Heavy-chain changes in an antibody Fv against PurS

The target was phosphoribosylformylglycinamidine synthase subunit PurS from Chloroflexota: MELNMQIKANIYISLKPSVSDPQGLTISQSLQQLGFNGINSVRAGKYIEVTIESPSMKYAEDEINQMCEKLLANPIIEHYKFDLIASD

The starting Fv, numbered sequentially along each chain, was: VH: EVQLQQSGPGLVKPSQTLSLTCAISGDSIRKYRTAWNWIRQSPSRGLEWLGRTILKDEWQNDYAVSVKSRITINPDTSKNQFSLQLNSVTPEDTAVYYCARIDGDIYNGDAVYSVDVWGQGTMVTVSS VL: QAVVTQPASVSGSPGQSITISCTGTSSDVGGFNYISWYQQHPGKAPKLIIYEVSQRASGISYRFSGSKSGNTASLTISGLQAEDEANYYCSSLGDTISFGGGTKVTVL

The predicted pose of the binder on its target:
């Protein structure tokens, strides 16, 4: 009997520095209106948790990379970073 | 934020075993390809990497040649910590011992490599 | 195992720029692409300042910069300040970790 391991991927997705961020600009304006006056910039991003069953950590790494490249991030305008944690 | 907290005795007699423990908070010892290292520092040898434990598809230990015959590093996943045992110590093993993390994050498909988190250090003196 | 070498000391006046060299003396695989720099004040653990040759660690001043040419990596501290007085270590990551002997920076 082959047992898959359960793996949690913590995925962080952010806009490349040169890319405009309208959400970040809106948040910055709202924070200034609330009285936070020392703000130089705000950049918004995504945090995504994916739990998968996988035969190995290597297989999971490849799968999460593909998820990021195909759907979770837009590689033209975004960077992604993730870590993988084996569940007990 | 990730913190490494060391514990263990600061005085060890020659020929005995030096034992230290490093507790991890803000991170998981089960993080893929994250290396959990022991490094020591002495005036005569400066900073010296001793070894690591790392989780790939299974746990793997790597040790510096200079101590390979005497060293054991073990993960304790239930306590989220890892340990150092250095057997048959001599006064030449007197040093400040650090535990340290090499990050295992994958960044746009590539692993990042740097010793980014250090424990507080434990001065270990080997003396009669 | 890889050996990296650093000068024993470097000094400069406040406001000046100084550069610390780190020269590889072995053919360790991957070592020169994974150069890191650490700052250590007396009694403290080392602190990562530069990784992957030129990337600043989080919270590190733009006054610190790193570069590499051939087998020599360099750490440059511009606008030298009194609190920069410390020991600086380079490291090379390969199959193992190799640390340089350290450079004492003195602010005159």

All structures and binding outcomes were predictions, made by evaluating modelled interfaces rather than by measurement.

Round 1 made heavy Arg30Tyr in CDR-H1 and heavy Asn108Leu in CDR-H3, and ranked lower than the starting design. Neither design could be placed reliably on the target, so no contacts explained the difference. The start remained the parent sequence, the best design so far.

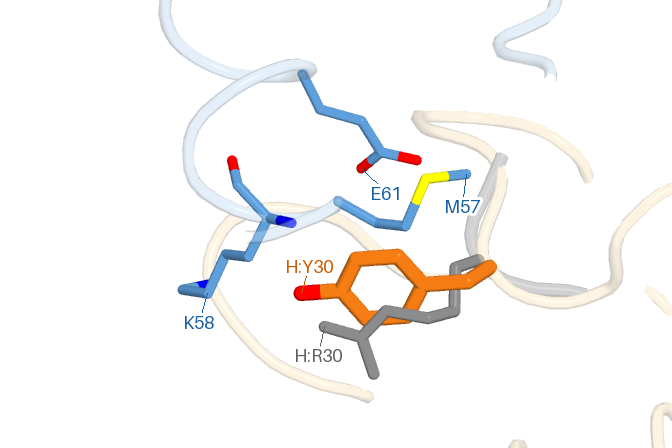
Heavy Arg30Tyr near target Met57, Lys58 and Glu61, with the old binder overlaid on the new pose, the old side chain gray, the new one orange and target residues blue. Here and below, any dashes link polar atoms that lie close in one sampled model; the text counts only contacts that most of the models share.

Round 2 paired heavy Ser28His in CDR-H1 with heavy Asp57His in CDR-H2 and came out behind in the prediction. Histidine rings replaced a small hydroxyl side chain and an acid, but the binding mode stayed uncertain, and both changes were dropped.

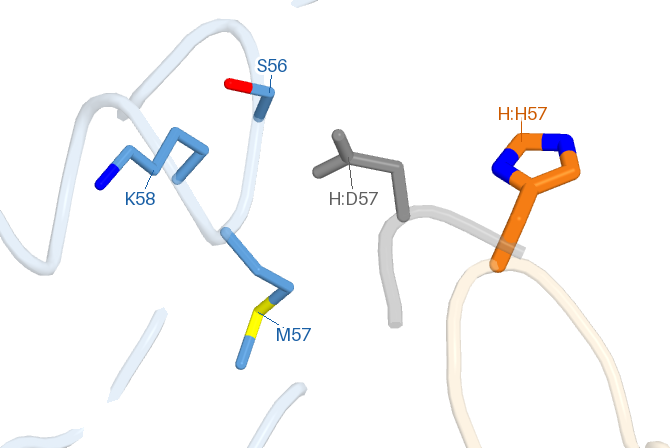
Heavy Asp57His beside target Ser56, Met57 and Lys58.

In round 3, heavy Asp105Gln, Ile106Leu and Asn108Leu gave a poorer predicted binder. CDR-H3 lost a negative charge and became more hydrophobic without settling into a defined interface. The parent sequence was kept.

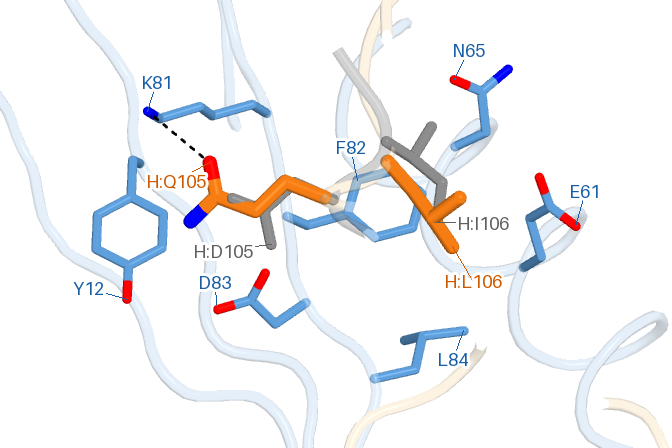
Heavy Ile106Leu and Asp105Gln with target Tyr12, Glu61, Asn65 and Lys81 through Leu84.

Heavy Tyr32Lys, Ile106Leu and Gly109Tyr, combined in round 4, were predicted to impair binding. CDR-H1 traded a ring for a positive charge, and CDR-H3 traded a flexible glycine for a ring. With no dependable model of the complex, the cause was unclear, and the set was discarded.

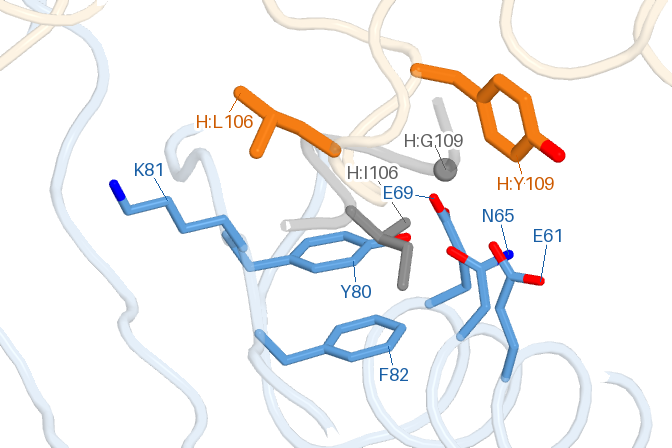
Heavy Ile106Leu and Gly109Tyr with target Glu61, Asn65, Glu69 and Tyr80 through Phe82.

Round 5 changed three consecutive residues, heavy Tyr107Glu, Asn108Tyr and Gly109Ala, and ranked lower. Again there were no trustworthy contacts to interpret, and the start stayed as the parent sequence.

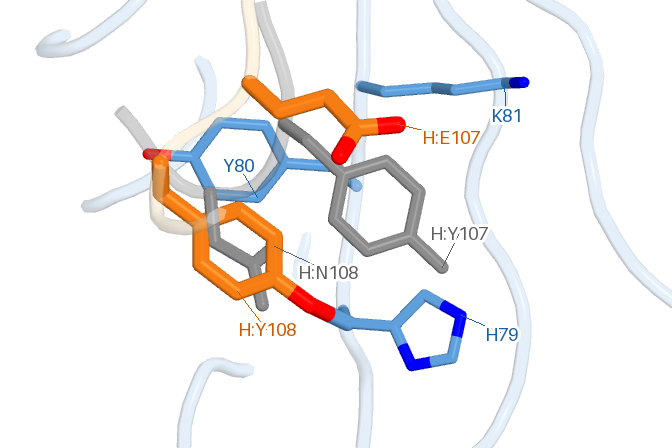
Heavy Asn108Tyr and Tyr107Glu near target His79, Tyr80 and Lys81.

Round 6 introduced heavy Asp103Arg, Asp105Trp and Asn108Asp, and came out far ahead in the prediction. The Fv now had a well-defined position, with CDR-H3 along a target strand. Heavy Arg103 formed a salt bridge with target Asp83, and heavy Trp105 lay against target Tyr12, Lys81, Phe82 and Asp83. Heavy Asp108 rested against target His79 and hydrogen-bonded to it and to the backbone of target Tyr80, with which it also paired main chain to main chain.

Removing two acids near target Asp83 plausibly relieved repulsion, while the broad indole could cover the strand's surface, although no single change could be credited. This variant became the parent sequence.

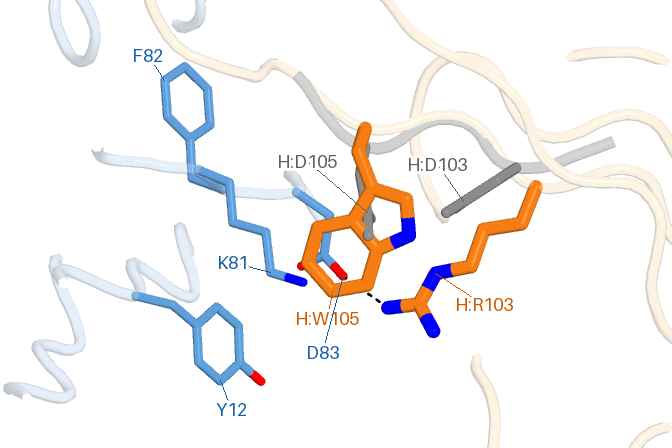
Heavy Asp105Trp and Asp103Arg with target Tyr12, Lys81, Phe82 and Asp83.

In round 7, heavy Tyr32Ile, Arg33Gln and Trp105Asn made a far poorer predicted binder. In the parent sequence, heavy Tyr32 had touched target Met57, Glu61 and Leu84, hydrogen-bonding to Glu61 and pairing backbones with Leu84. Heavy Arg33 had formed a salt bridge with the same helical Glu61, despite lying near the like charge of target Lys58. Removing that bridge and two aromatic side chains probably outweighed any relief of repulsion. The variant had no reliable placement and was dropped.

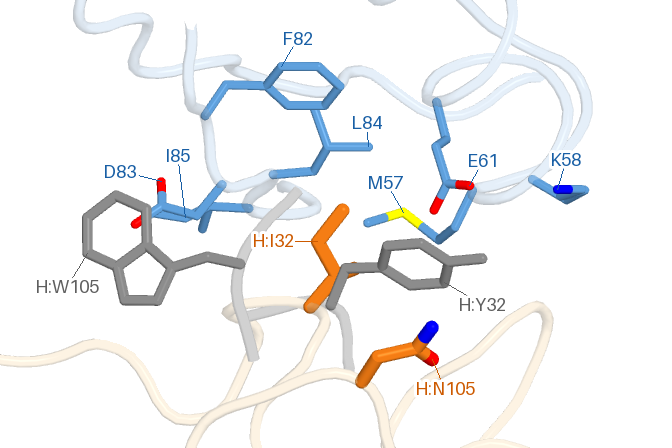
Heavy Tyr32Ile and Trp105Asn, overlaid on the earlier design's pose, with target Met57, Lys58, Glu61 and Phe82 through Ile85.

Round 8 tried heavy Lys31Arg, Arg103Asp and Trp105Val, which ranked lower. Heavy Arg31 kept the lysine's salt bridge to target Asp83 but not its contact with target Ile85. Heavy Asp103 lost the arginine's bridge to target Asp83, and heavy Val105 only grazed target Phe82. A hydrogen bond from heavy Asp57 to the backbone of target Lys58 also disappeared. The complex thus survived without heavy Arg103 and Trp105, but with less packing and charge pairing, and the parent sequence stood.

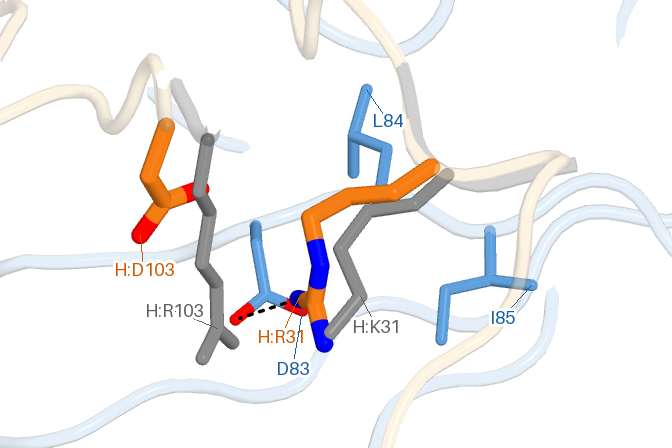
Heavy Lys31Arg and Arg103Asp near target Asp83, Leu84 and Ile85.

Heavy Trp105Gly and Asp108Asn, in round 9, were predicted to impair binding severely. The defined binding mode vanished. Glycine removed the indole from the strand and may have loosened the loop, while asparagine kept the shape of aspartate but not its charge beside target His79. Either could have been responsible, and neither was retained.

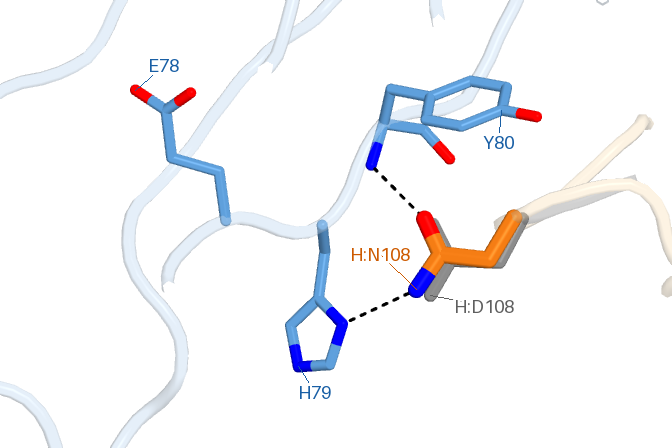
Heavy Asp108Asn beside target Glu78, His79 and Tyr80.

Round 10 made heavy Ser28Ile and Ile102Thr, and ranked higher. Heavy Ser28 had only brushed target Ile85, and neither heavy Ile28 nor either residue at heavy 102 held a persistent target contact. Heavy Asp57 lost its bond to the backbone of target Lys58, and heavy Trp105 lost its packing against target Tyr12 and Phe82. The contacts did not explain the gain. Both changes entered the parent sequence.

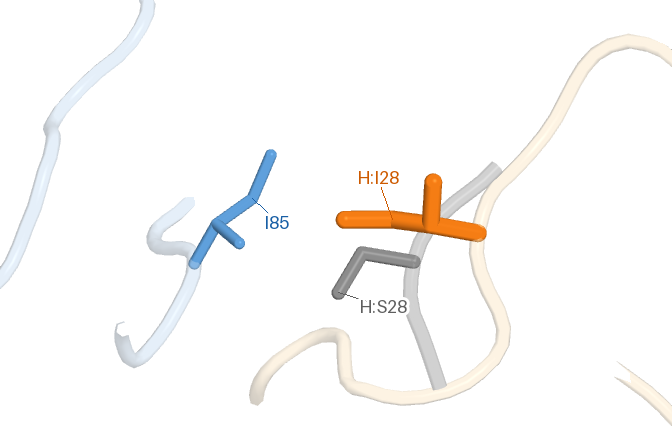
Heavy Ser28Ile near target Ile85.

In round 11, heavy Arg30Thr, Tyr107Asn and Asp108Leu came out far behind in the prediction. Heavy Arg30 had made no lasting contact, but heavy Tyr107 had leaned on target His79 and Lys81 and, like heavy Asp108, hydrogen-bonded to that histidine. Asparagine lacked the ring and leucine offered no side-chain hydrogen bonds, which may be why the Fv could no longer be placed with confidence. The parent sequence was unchanged.

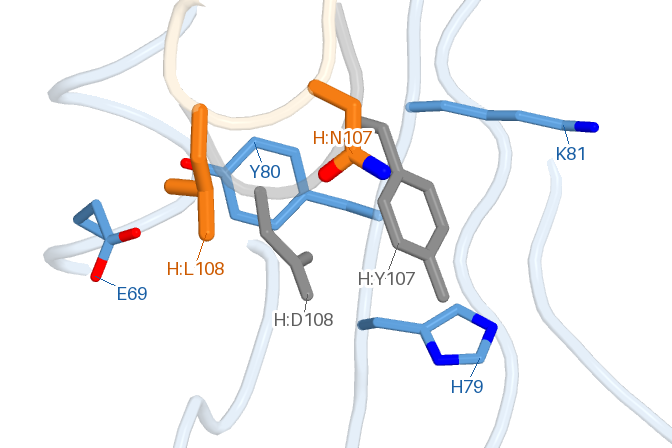
Heavy Tyr107Asn and Asp108Leu with target Glu69, His79, Tyr80 and Lys81.

Round 12 combined heavy Tyr32Trp, Ile106Phe and Asp108Val, and ranked much lower. Heavy Tyr32 had sat against target Met57 and Glu61. Heavy Ile106 had contacted both target Glu61 on the helix and target Phe82 on the strand, pairing backbones with the latter. Larger rings may have crowded these sites, while valine removed a polar partner for target His79. No clear interface remained, and the changes were set aside.

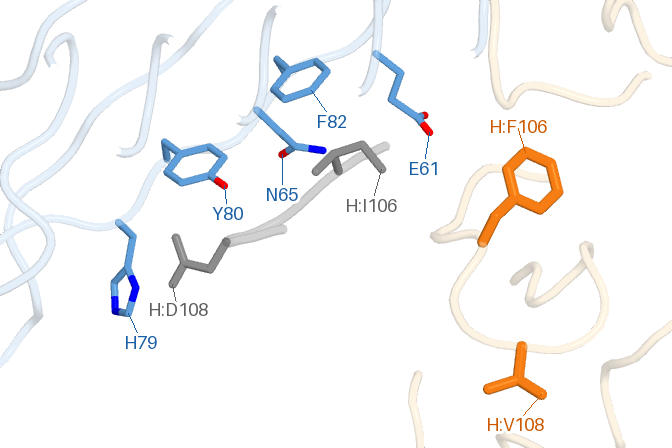
Heavy Ile106Phe and Asp108Val, overlaid on the earlier design's pose, with target Glu61, Asn65, His79, Tyr80 and Phe82.

With heavy Arg30Leu, Ile106Ser and Gly109Ser, round 13 produced a much poorer predicted binder. Serine at heavy 106 offered little nonpolar surface for target Phe82. Heavy Gly109 had hydrogen-bonded through its backbone to target Tyr80, possibly in a conformation that a side chain would disfavor. The binding mode became uncertain, and the parent sequence was kept.

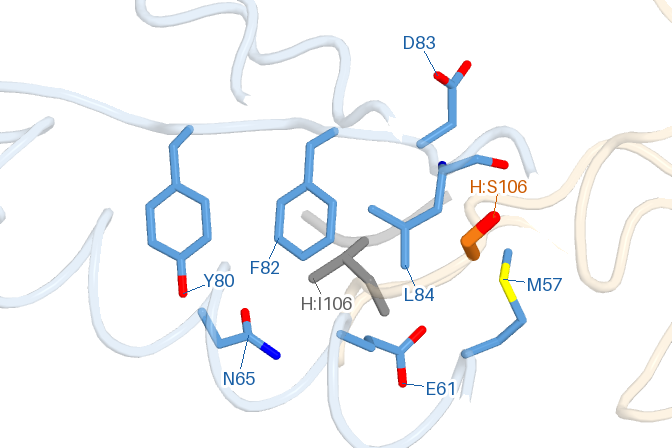
Heavy Ile106Ser, overlaid on the earlier design's pose, among target residues including Glu61, Asn65, Tyr80 and Phe82.

Round 14 brought heavy Arg33Thr, Asp108Met and Gly109Trp, which were predicted to impair binding greatly. They removed the charge paired with target Glu61 and the carboxylate beside target His79, and added bulk where glycine had approached target Tyr80. The variant had no settled position from which to separate these effects, and it was dropped.

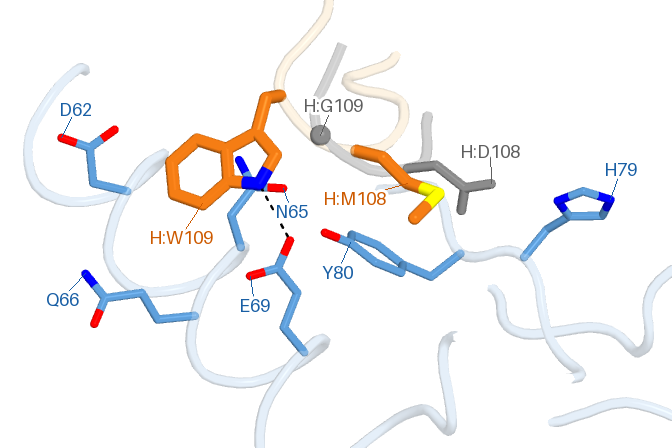
Heavy Gly109Trp and Asp108Met with target Asp62, Asn65, Gln66, Glu69, His79 and Tyr80.

In round 15, heavy Ile106Val, Tyr113Phe and Val115Glu were predicted to improve binding. Heavy Val106, smaller but still branched and nonpolar, preserved the packing against target Glu61 and Phe82 and the backbone bond to Phe82. Heavy positions 113 and 115 had no consistent target contact before or after. Elsewhere, hydrogen bonds returned from heavy Tyr32 to target Glu61 and from heavy Asp57 to the backbone of target Lys58, and heavy Trp105 again met target Tyr12. This suggested a subtle reseating of the loops, and all three changes were carried forward.

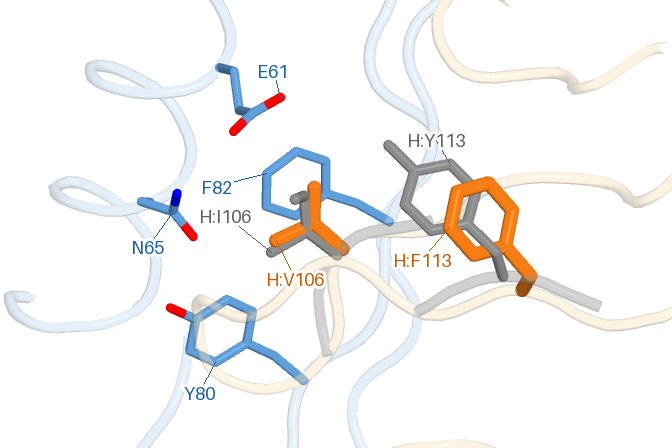
Heavy Ile106Val and Tyr113Phe with target Glu61, Asn65, Tyr80 and Phe82.

The round 15 design was the best overall, ranking far higher than the start with a confidently modelled interface. It carried heavy Ser28Ile, Ile102Thr, Asp103Arg, Asp105Trp, Ile106Val, Asn108Asp, Tyr113Phe and Val115Glu.

Its sequence was: VH: EVQLQQSGPGLVKPSQTLSLTCAISGDIIRKYRTAWNWIRQSPSRGLEWLGRTILKDEWQNDYAVSVKSRITINPDTSKNQFSLQLNSVTPEDTAVYYCARTRGWVYDGDAVFSEDVWGQGTMVTVSS VL: QAVVTQPASVSGSPGQSITISCTGTSSDVGGFNYISWYQQHPGKAPKLIIYEVSQRASGISYRFSGSKSGNTASLTISGLQAEDEANYYCSSLGDTISFGGGTKVTVL

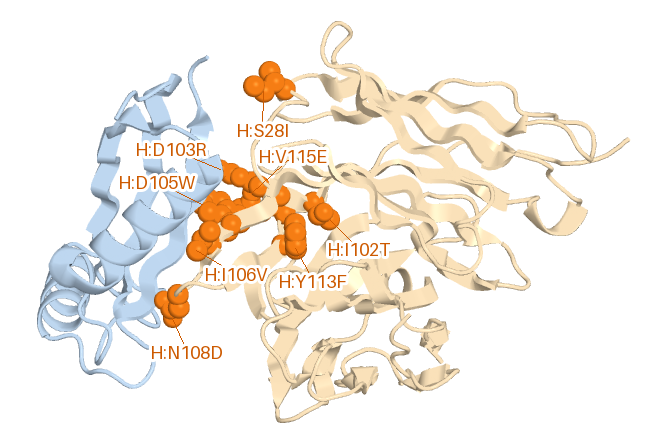
The whole final complex, with the target pale blue, the binder pale orange and side chains that differ from the start as orange spheres.

The predictions favored a CDR-H3 lying along the target strand from His79 to Asp83, held by backbone hydrogen bonds from heavy 106, 108 and 109. The preferred side chains were a cation at heavy 103 for target Asp83, a broad aromatic at heavy 105, a compact branched hydrophobe at heavy 106, tyrosine and aspartate at heavy 107 and 108 for target His79, and glycine at heavy 109. On the target helix, they favored heavy Tyr32 and Arg33 around Glu61, with heavy Asp57 bonding to the backbone of target Met57 and Lys58. Light Glu52, never varied, added a salt bridge to target Lys81.

The predictions disfavored designs with an acid at heavy 103, a small residue at heavy 105, phenylalanine or serine at heavy 106, or replacements for heavy Tyr32, Arg33, Tyr107 or Gly109. Every variant that gave up heavy Asp108 lost its defined interface. Because changes always came in groups, these preferences described combinations rather than proven effects of single residues.